The target is a bacterial cupin, with this sequence: MRITRKGEFPGFPGSPDNFTGDVTFTDIYMTDEPGRIVGGTVKFSAGARTHWHSHPFGQILIVTEGTGWTQCEGQERVEINEGDIITCPSDIRHWHGATSATGMTHIAVAEGIDGAYADWQEPVTDEQYLN

The starting binder is a nanobody, numbered sequentially along its chain: QVQLVESGGGLVQAGDSLRLSCAASGLTASSFEMGWFRQAPGREREFVASIYWTGISTYGTDSVKGRFAISRDNAKNTMYLQMNSLKPEDTAVYYCAAVDFLNNLKDMKYWGQGTQVTVSS

A model of the two together, with the target as the first chain:
Amino acid sequence: MRITRKGEFPGFPGSPDNFTGDVTFTDIYMTDEPGRIVGGTVKFSAGARTHWHSHPFGQILIVTEGTGWTQCEGQERVEINEGDIITCPSDIRHWHGATSATGMTHIAVAEGIDGAYADWQEPVTDEQYLN
Amino acid sequence: QVQLVESGGGLVQAGDSLRLSCAASGLTASSFEMGWFRQAPGREREFVASIYWTGISTYGTDSVKGRFAISRDNAKNTMYLQMNSLKPEDTAVYYCAAVDFLNNLKDMKYWGQGTQVTVSS
Repeated sequence: MRITRKGEFPGFPGSPDNFTGDVTFTDIYMTDEPGRIVGGTVKFSAGARTHWHSHPFGQILIVTEGTGWTQCEGQERVEINEGDIITCPSDIRHWHGATSATGMTHIAVAEGIDGAYADWQEPVTDEQYLN
Repeated sequence: QVQLVESGGGLVQAGDSLRLSCAASGLTASSFEMGWFRQAPGREREFVASIYWTGISTYGTDSVKGRFAISRDNAKNTMYLQMNSLKPEDTAVYYCAAVDFLNNLKDMKYWGQGTQVTVSS
């Protein structure tokens, strides 16, 4: 059994290859082989969001603080709030992040296979984000 | 600037052990998964093992499981590959690599120059 104590993880900024704006991973977690679960606690400053991306086996988001937005391709942007649980379907392009006015923190958990967790794609434009 | 520098390669006999090191600089260690790949002459580059900041690791083929052990010293920003019970088929150039967290292992962003490991019969 492995326990990561609060404050042990030093954190790191989200890569500009995958995120727009100020994003911090404050924790990461994963199962050992043969487990395939990977995740992180992700803090988005106001205006920050992921690029468009998809997951081969879907993704679960749990909003732990603040208010954010999410959108599946072909659908309208939706507000998500503290305590909400979002189940993102497999292989559907989506994005998520904070609102333009306030920050947001969520847990994200996904399943990978053979080291493939997500297909990261183009940035979400300001027009798409604010629509 | 990110740099990955391998060391510890050489010529050994079958059954011997070797320890490879990869010193990393210019990166925030907690944000990267690090790994080892190898390429034998006339073959495609092959995934050997990878390791997260947490120490959780993944191994490529069954032929390396139980013989090779990846480890990481976060204070030194250095990754190791302990290779035991070496076989002639382990002969290859071994590359250190790194990729941003949650990116695919095949899409390694940074690469070292490689270190030769030669295992004679």

All structures and outcomes here are computed predictions, not measurements, and real binding may differ.

## Trial 1: position 101

What does F101Y, which adds a hydroxyl in CDR3, do?

It is predicted to impair binding. The binder's Phe101 sits among the target's Phe12, Phe25, Ile28, Met30 and Val38, whereas the variant cannot be placed reliably. This greasy patch probably offers a hydroxyl no partner.

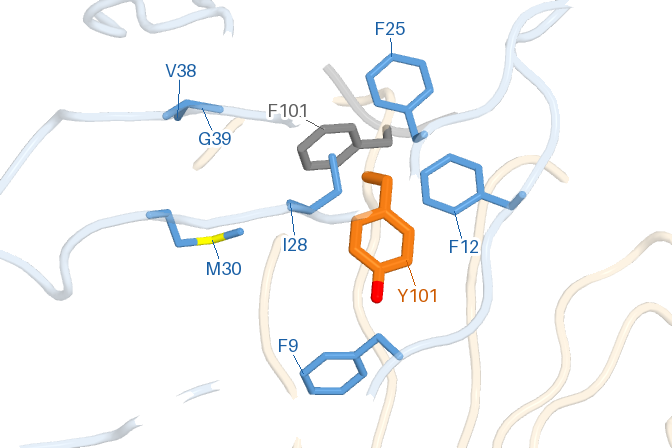
F101Y near target Phe12, Ile28 and Val38, with the old side chain gray, the new one orange and target residues blue. These views use one predicted model apiece and draw its polar contacts as dashes; a bond that most other predictions lack is treated as absent in the text.

## Trial 2: position 103

How does N103H, also in CDR3, fare?

It comes out behind in the prediction. Asn103 hydrogen-bonds to the target's Asn18, and with histidine the binder's placement becomes uncertain. The ring may fit this polar spot less well than the small amide. The starting design remains the parent sequence.

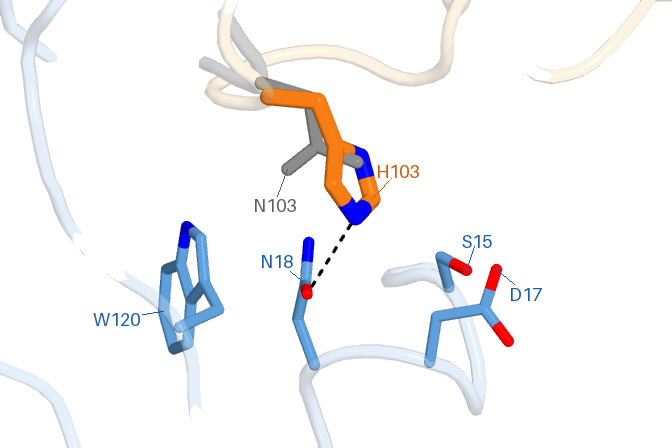
N103H beside target Ser15, Asp17 and Asn18.

## Trial 3: two aromatic rings

What happens with T54F+D100Y, in CDR2 and CDR3?

Computed binding goes up, and both mutations enter the parent sequence. Thr54 touches only Ile28 on the target, while Phe54 also reaches Thr4 and Phe9. Tyr100 stays against target Ser15 and removes a negative charge near target Asp17. Either change could outweigh the lost hydrogen bonds, from Asp100 to Ser15 and from binder Tyr52 to target Tyr117.

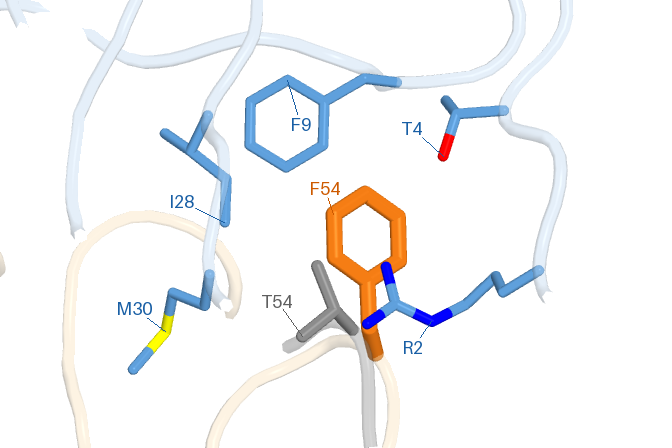
T54F among target Thr4, Phe9 and Ile28.

## Trial 4: position 31

Does it matter when S31A removes a hydroxyl from CDR1?

Predicted affinity is higher, so Ala31 is kept. Both residues lie against the target's Phe12, so the contacts show no clear cause, though a methyl group may suit that ring better.

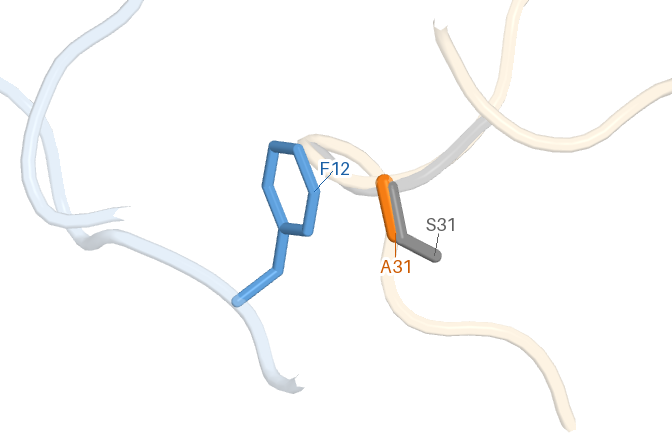
S31A next to target Phe12.

## Trial 5: all three loops

What comes of T28M+I56K+Y100P?

The variant is inferior by the score and is dropped. Met28 settles against target Phe12, and Lys56 trades target Arg2 for Asp32 while keeping Met30. In the parent sequence, Tyr100 now lies along the target's Phe12, Gly14 and Ser15 and hydrogen-bonds to that loop's backbone. Proline keeps none of this, and binder Leu105 loses its backbone bond to target Gly115. These losses are plausible causes, but no mutation is isolated.

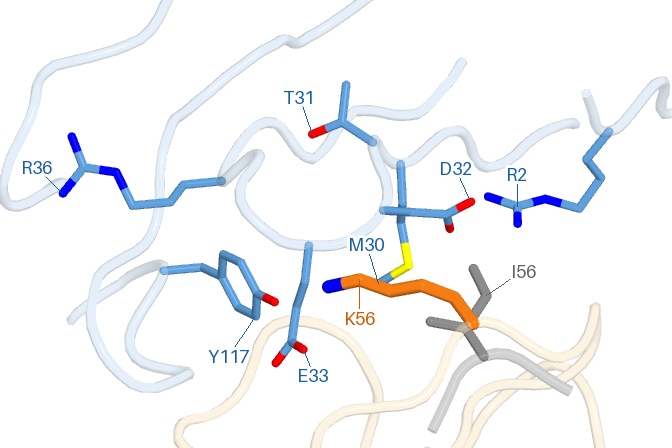
I56K with target Arg2, Met30 and Asp32.

## Trial 6: positions 30 and 102

How does S30F+L102V, larger in CDR1 and smaller in CDR3, compare?

Computed binding goes down sharply, and neither mutation stays. Ser30 rests on target Phe9 and hydrogen-bonds to the backbone of Gly11, while Leu102 touches target Val38 and Tyr117. The variant has no dependable pose, so crowding by Phe30 is only a guess.

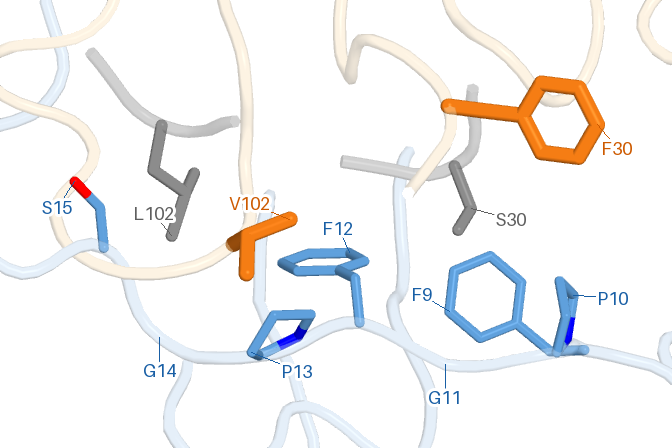
S30F+L102V laid onto the parent sequence's pose, with target Phe9 through Ser15.

## Trial 7: two phenylalanines

What is the effect of T28F+Y100F?

The pair comes out far behind in the prediction and is discarded. Neither ring holds a stable contact. The binder shifts, taking its Ser30 and Ala31 off target Phe9 and Phe12 and bringing its Phe32 onto target Ile28 and Met30. Thr28 only grazes the target in the parent sequence, so losing Tyr100's hydrogen bonds is a reasonable suspect, although the bulk of Phe28 may contribute.

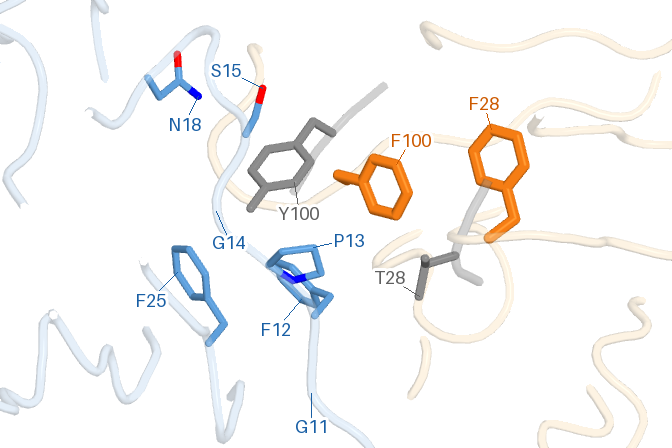
T28F+Y100F near target Gly11 through Ser15.

## Trial 8: a charge in CDR2

What if F54D puts an acid in place of the ring?

Predicted affinity is much lower, and Phe54 stays. Asp54 forms a salt bridge with target Arg2 but gives up the ring's packing against Phe9 and Ile28. The binder's Ile56 and Phe101 also leave target Met30. An ion pair apparently cannot replace this nonpolar contact.

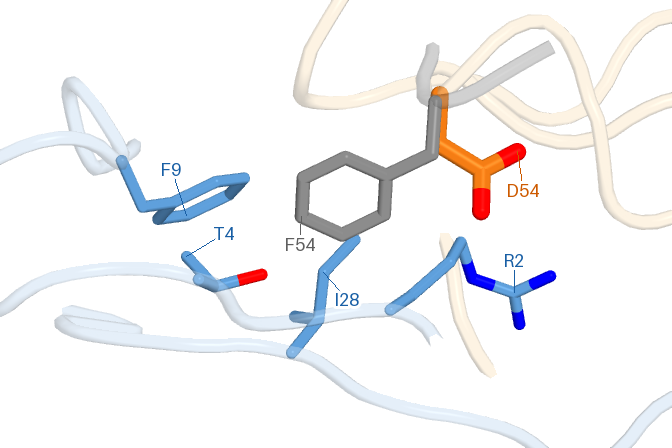
F54D beside target Arg2, Phe9 and Ile28.

## Trial 9: glycine in CDR3

What follows when L102G removes a side chain?

The mutation is predicted to improve binding and joins the parent sequence. Leucine's contacts with target Val38 and Tyr117 give way to a hydrogen bond from the Gly102 backbone to target Trp120. The backbone of binder Ser57 also gains one to target Arg36. Glycine's small size and flexibility may let the loop settle more comfortably.

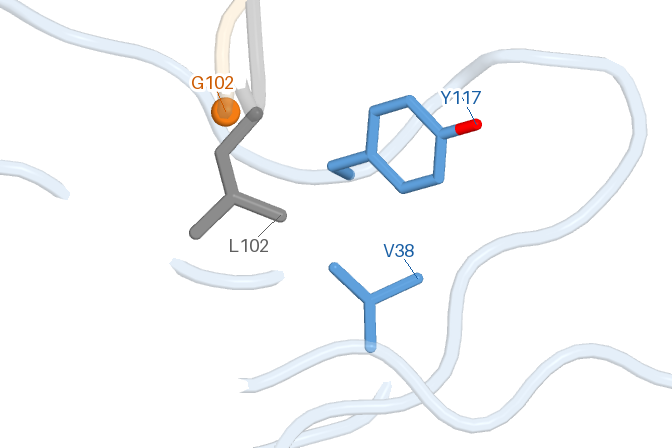
L102G with target Val38 and Tyr117.

## Trial 10: positions 54, 103 and 105

Where does F54I+N103Y+L105I stand?

It is inferior by the score and is not kept. Ile54 retains target Phe9 and Ile28 but exchanges Arg2 for Tyr29. Tyr103 loses the hydrogen bond to target Asn18, and Ile105 the backbone bond to Gly115. In CDR2, Tyr52 leaves target Ile28, and Ser57 and Thr58 release target Arg36. Any of these losses could matter.

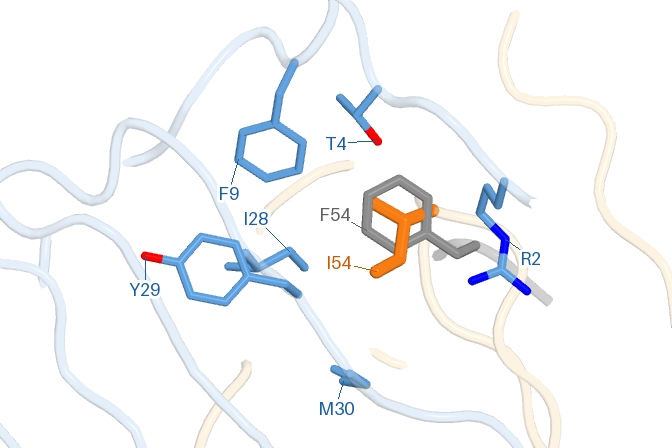
F54I among target Phe9, Ile28 and Tyr29.

## Trial 11: positions 30, 54 and 103

And how does S30A+F54I+N103Y do?

It is predicted to impair binding greatly, leaving the parent sequence unchanged. Ala30 touches target Phe9 and Pro10 but lacks the hydroxyl that bonds to Gly11. Ile54 slips off target Phe9, Tyr103 bonds to target Asp17 instead of Asn18, and the same neighbouring CDR2 contacts disappear.

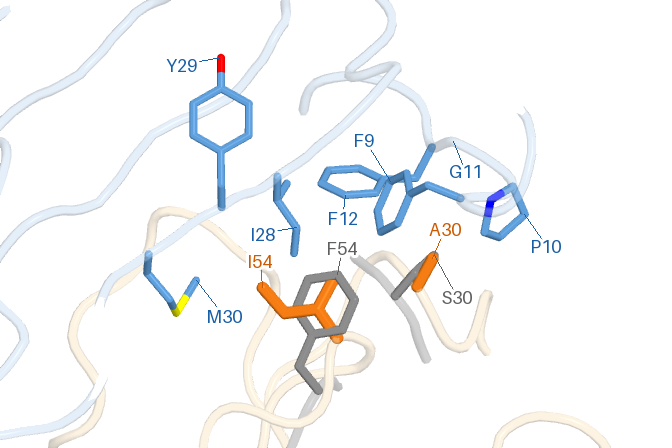
S30A+F54I near target Phe9, Gly11 and Ile28.

## Trial 12: positions 54 and 103

What does F54I+N103Y do with Ser30 left in place?

Computed binding goes down, so the pair is set aside. Ile54 contacts target Phe9, Ile28 and Met30, but Tyr103 merely brushes the surface around target Asn18. The drop is smaller than with S30A included, which suggests that Ser30's hydrogen bond matters.

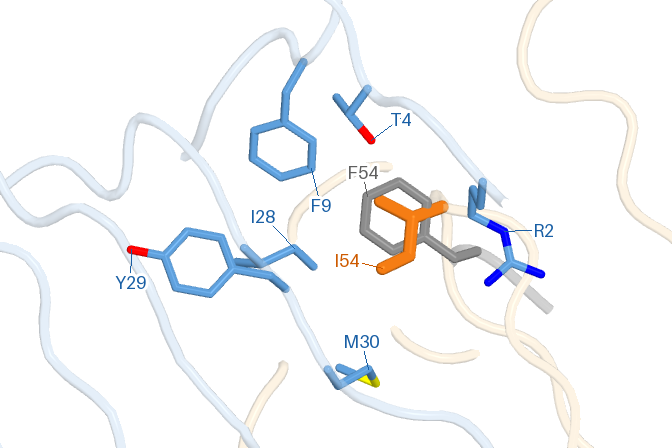
F54I with target Arg2, Phe9, Ile28 and Met30.

## Trial 13: position 54 alone

How does F54I fare by itself?

Predicted affinity is lower, and phenylalanine is retained. Isoleucine keeps target Phe9 and Ile28 and swaps Arg2 for Met30. Once more, binder Tyr52 leaves Ile28 and the bonds to target Arg36 vanish, so this mutation alone can produce those losses. A flat ring seems to seat CDR2 better than a branched chain.

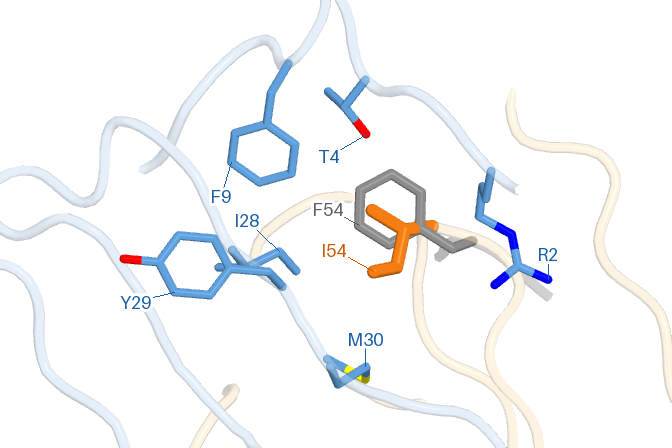
F54I beside target Arg2, Phe9 and Ile28.

## Trial 14: along CDR2

What results from F54Y+T58S+Y59R?

The variant comes out ahead in the prediction and becomes the parent sequence. Tyr54 keeps the ring contacts with target Arg2, Phe9 and Ile28, and its backbone bonds to Arg2. Arg59 forms a salt bridge with the target's Glu33, which Tyr59 hardly reaches, while the bonds to target Arg36 are lost. The binder's own Glu33 now hydrogen-bonds to target Tyr117, and its Tyr52 to the backbone of target Met30. The salt bridge is an attractive explanation, but the three mutations are not separated.

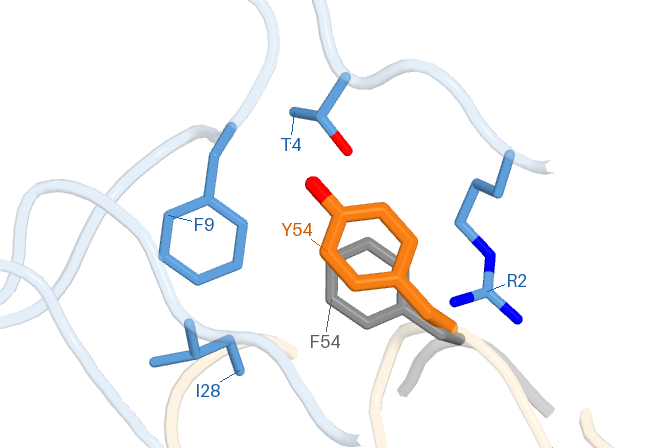
F54Y among target Arg2, Thr4, Phe9 and Ile28.

## Trial 15: branched side chains

How does Y54I+I56V+L105I compare?

It is predicted to impair binding and is not carried forward. Ile105 preserves the backbone bond to target Gly115, and position 56 makes little contact either way. Ile54 loses the packing against target Arg2 and Phe9, and binder Tyr52 comes off target Ile28 and Tyr29. Given the earlier F54I result, the missing ring is the likeliest cause.

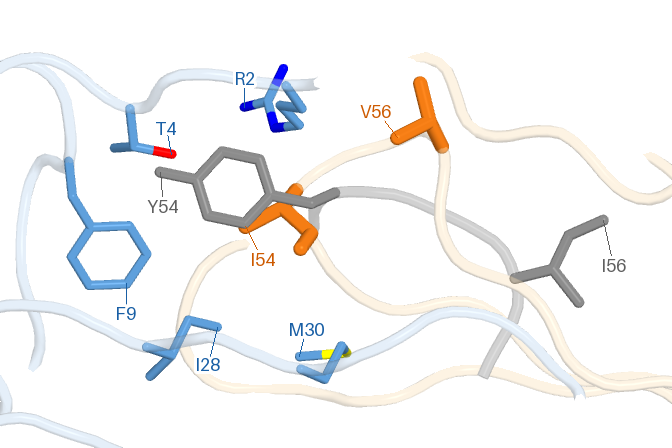
Y54I+I56V near target Arg2, Phe9, Ile28 and Met30.

## Trial 16: a charge in CDR3

What does F101D do?

Computed binding goes down steeply, so Phe101 stays. Asp101 abandons the target's Phe12, Ile28, Met30 and Val38 and hydrogen-bonds to Ser15 instead. The binder moves, and its Ser30 and Ala31 lose their contacts. Burying a charge in that nonpolar patch is probably too costly.

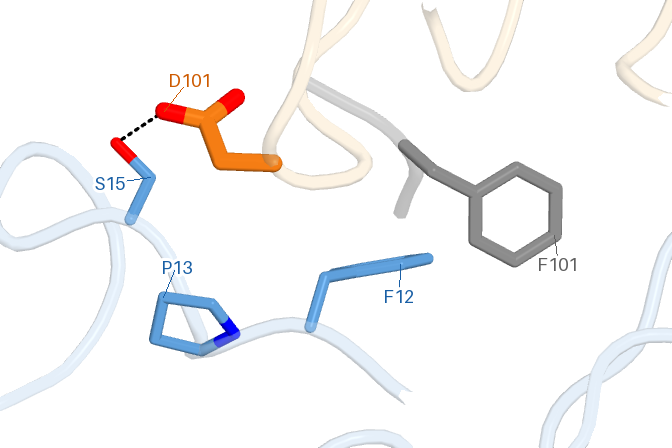
F101D with target Phe12, Pro13 and Ser15, the old binder laid onto the new pose.

## What the target wants

Which design is best overall?

The design from trial 14, carrying S31A+T54Y+T58S+Y59R+D100Y+L102G, is far superior to the start by the score, and its interface is predicted with confidence.

Its sequence is: QVQLVESGGGLVQAGDSLRLSCAASGLTASAFEMGWFRQAPGREREFVASIYWYGISSRGTDSVKGRFAISRDNAKNTMYLQMNSLKPEDTAVYYCAAVYFGNNLKDMKYWGQGTQVTVSS

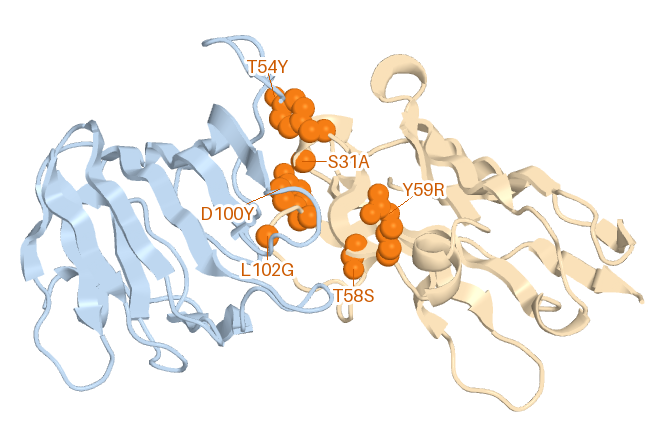
The final complex, with the target pale blue, the binder pale orange and side chains that differ from the start as orange spheres.

What do the predictions favor in a binder?

They favor aromatic rings on the target's nonpolar surface: phenylalanine at binder position 101 against Phe12, Ile28, Met30 and Val38, and phenylalanine or tyrosine at 54 against Arg2, Phe9 and Ile28. Around these, they favor small residues in the binder: Ser30 bonding to target Gly11, Asn103 bonding to target Asn18, alanine at 31 and glycine at 102. Tyr100 along the target's Phe12 to Ser15 loop and Arg59 opposite its Glu33 also look useful, though each arrives with other mutations.

The predictions disfavor aspartate at 54 or 101, isoleucine at 54, an added hydroxyl at 101 and histidine at 103. With less certainty, they also argue against replacing Ser30 or Tyr100.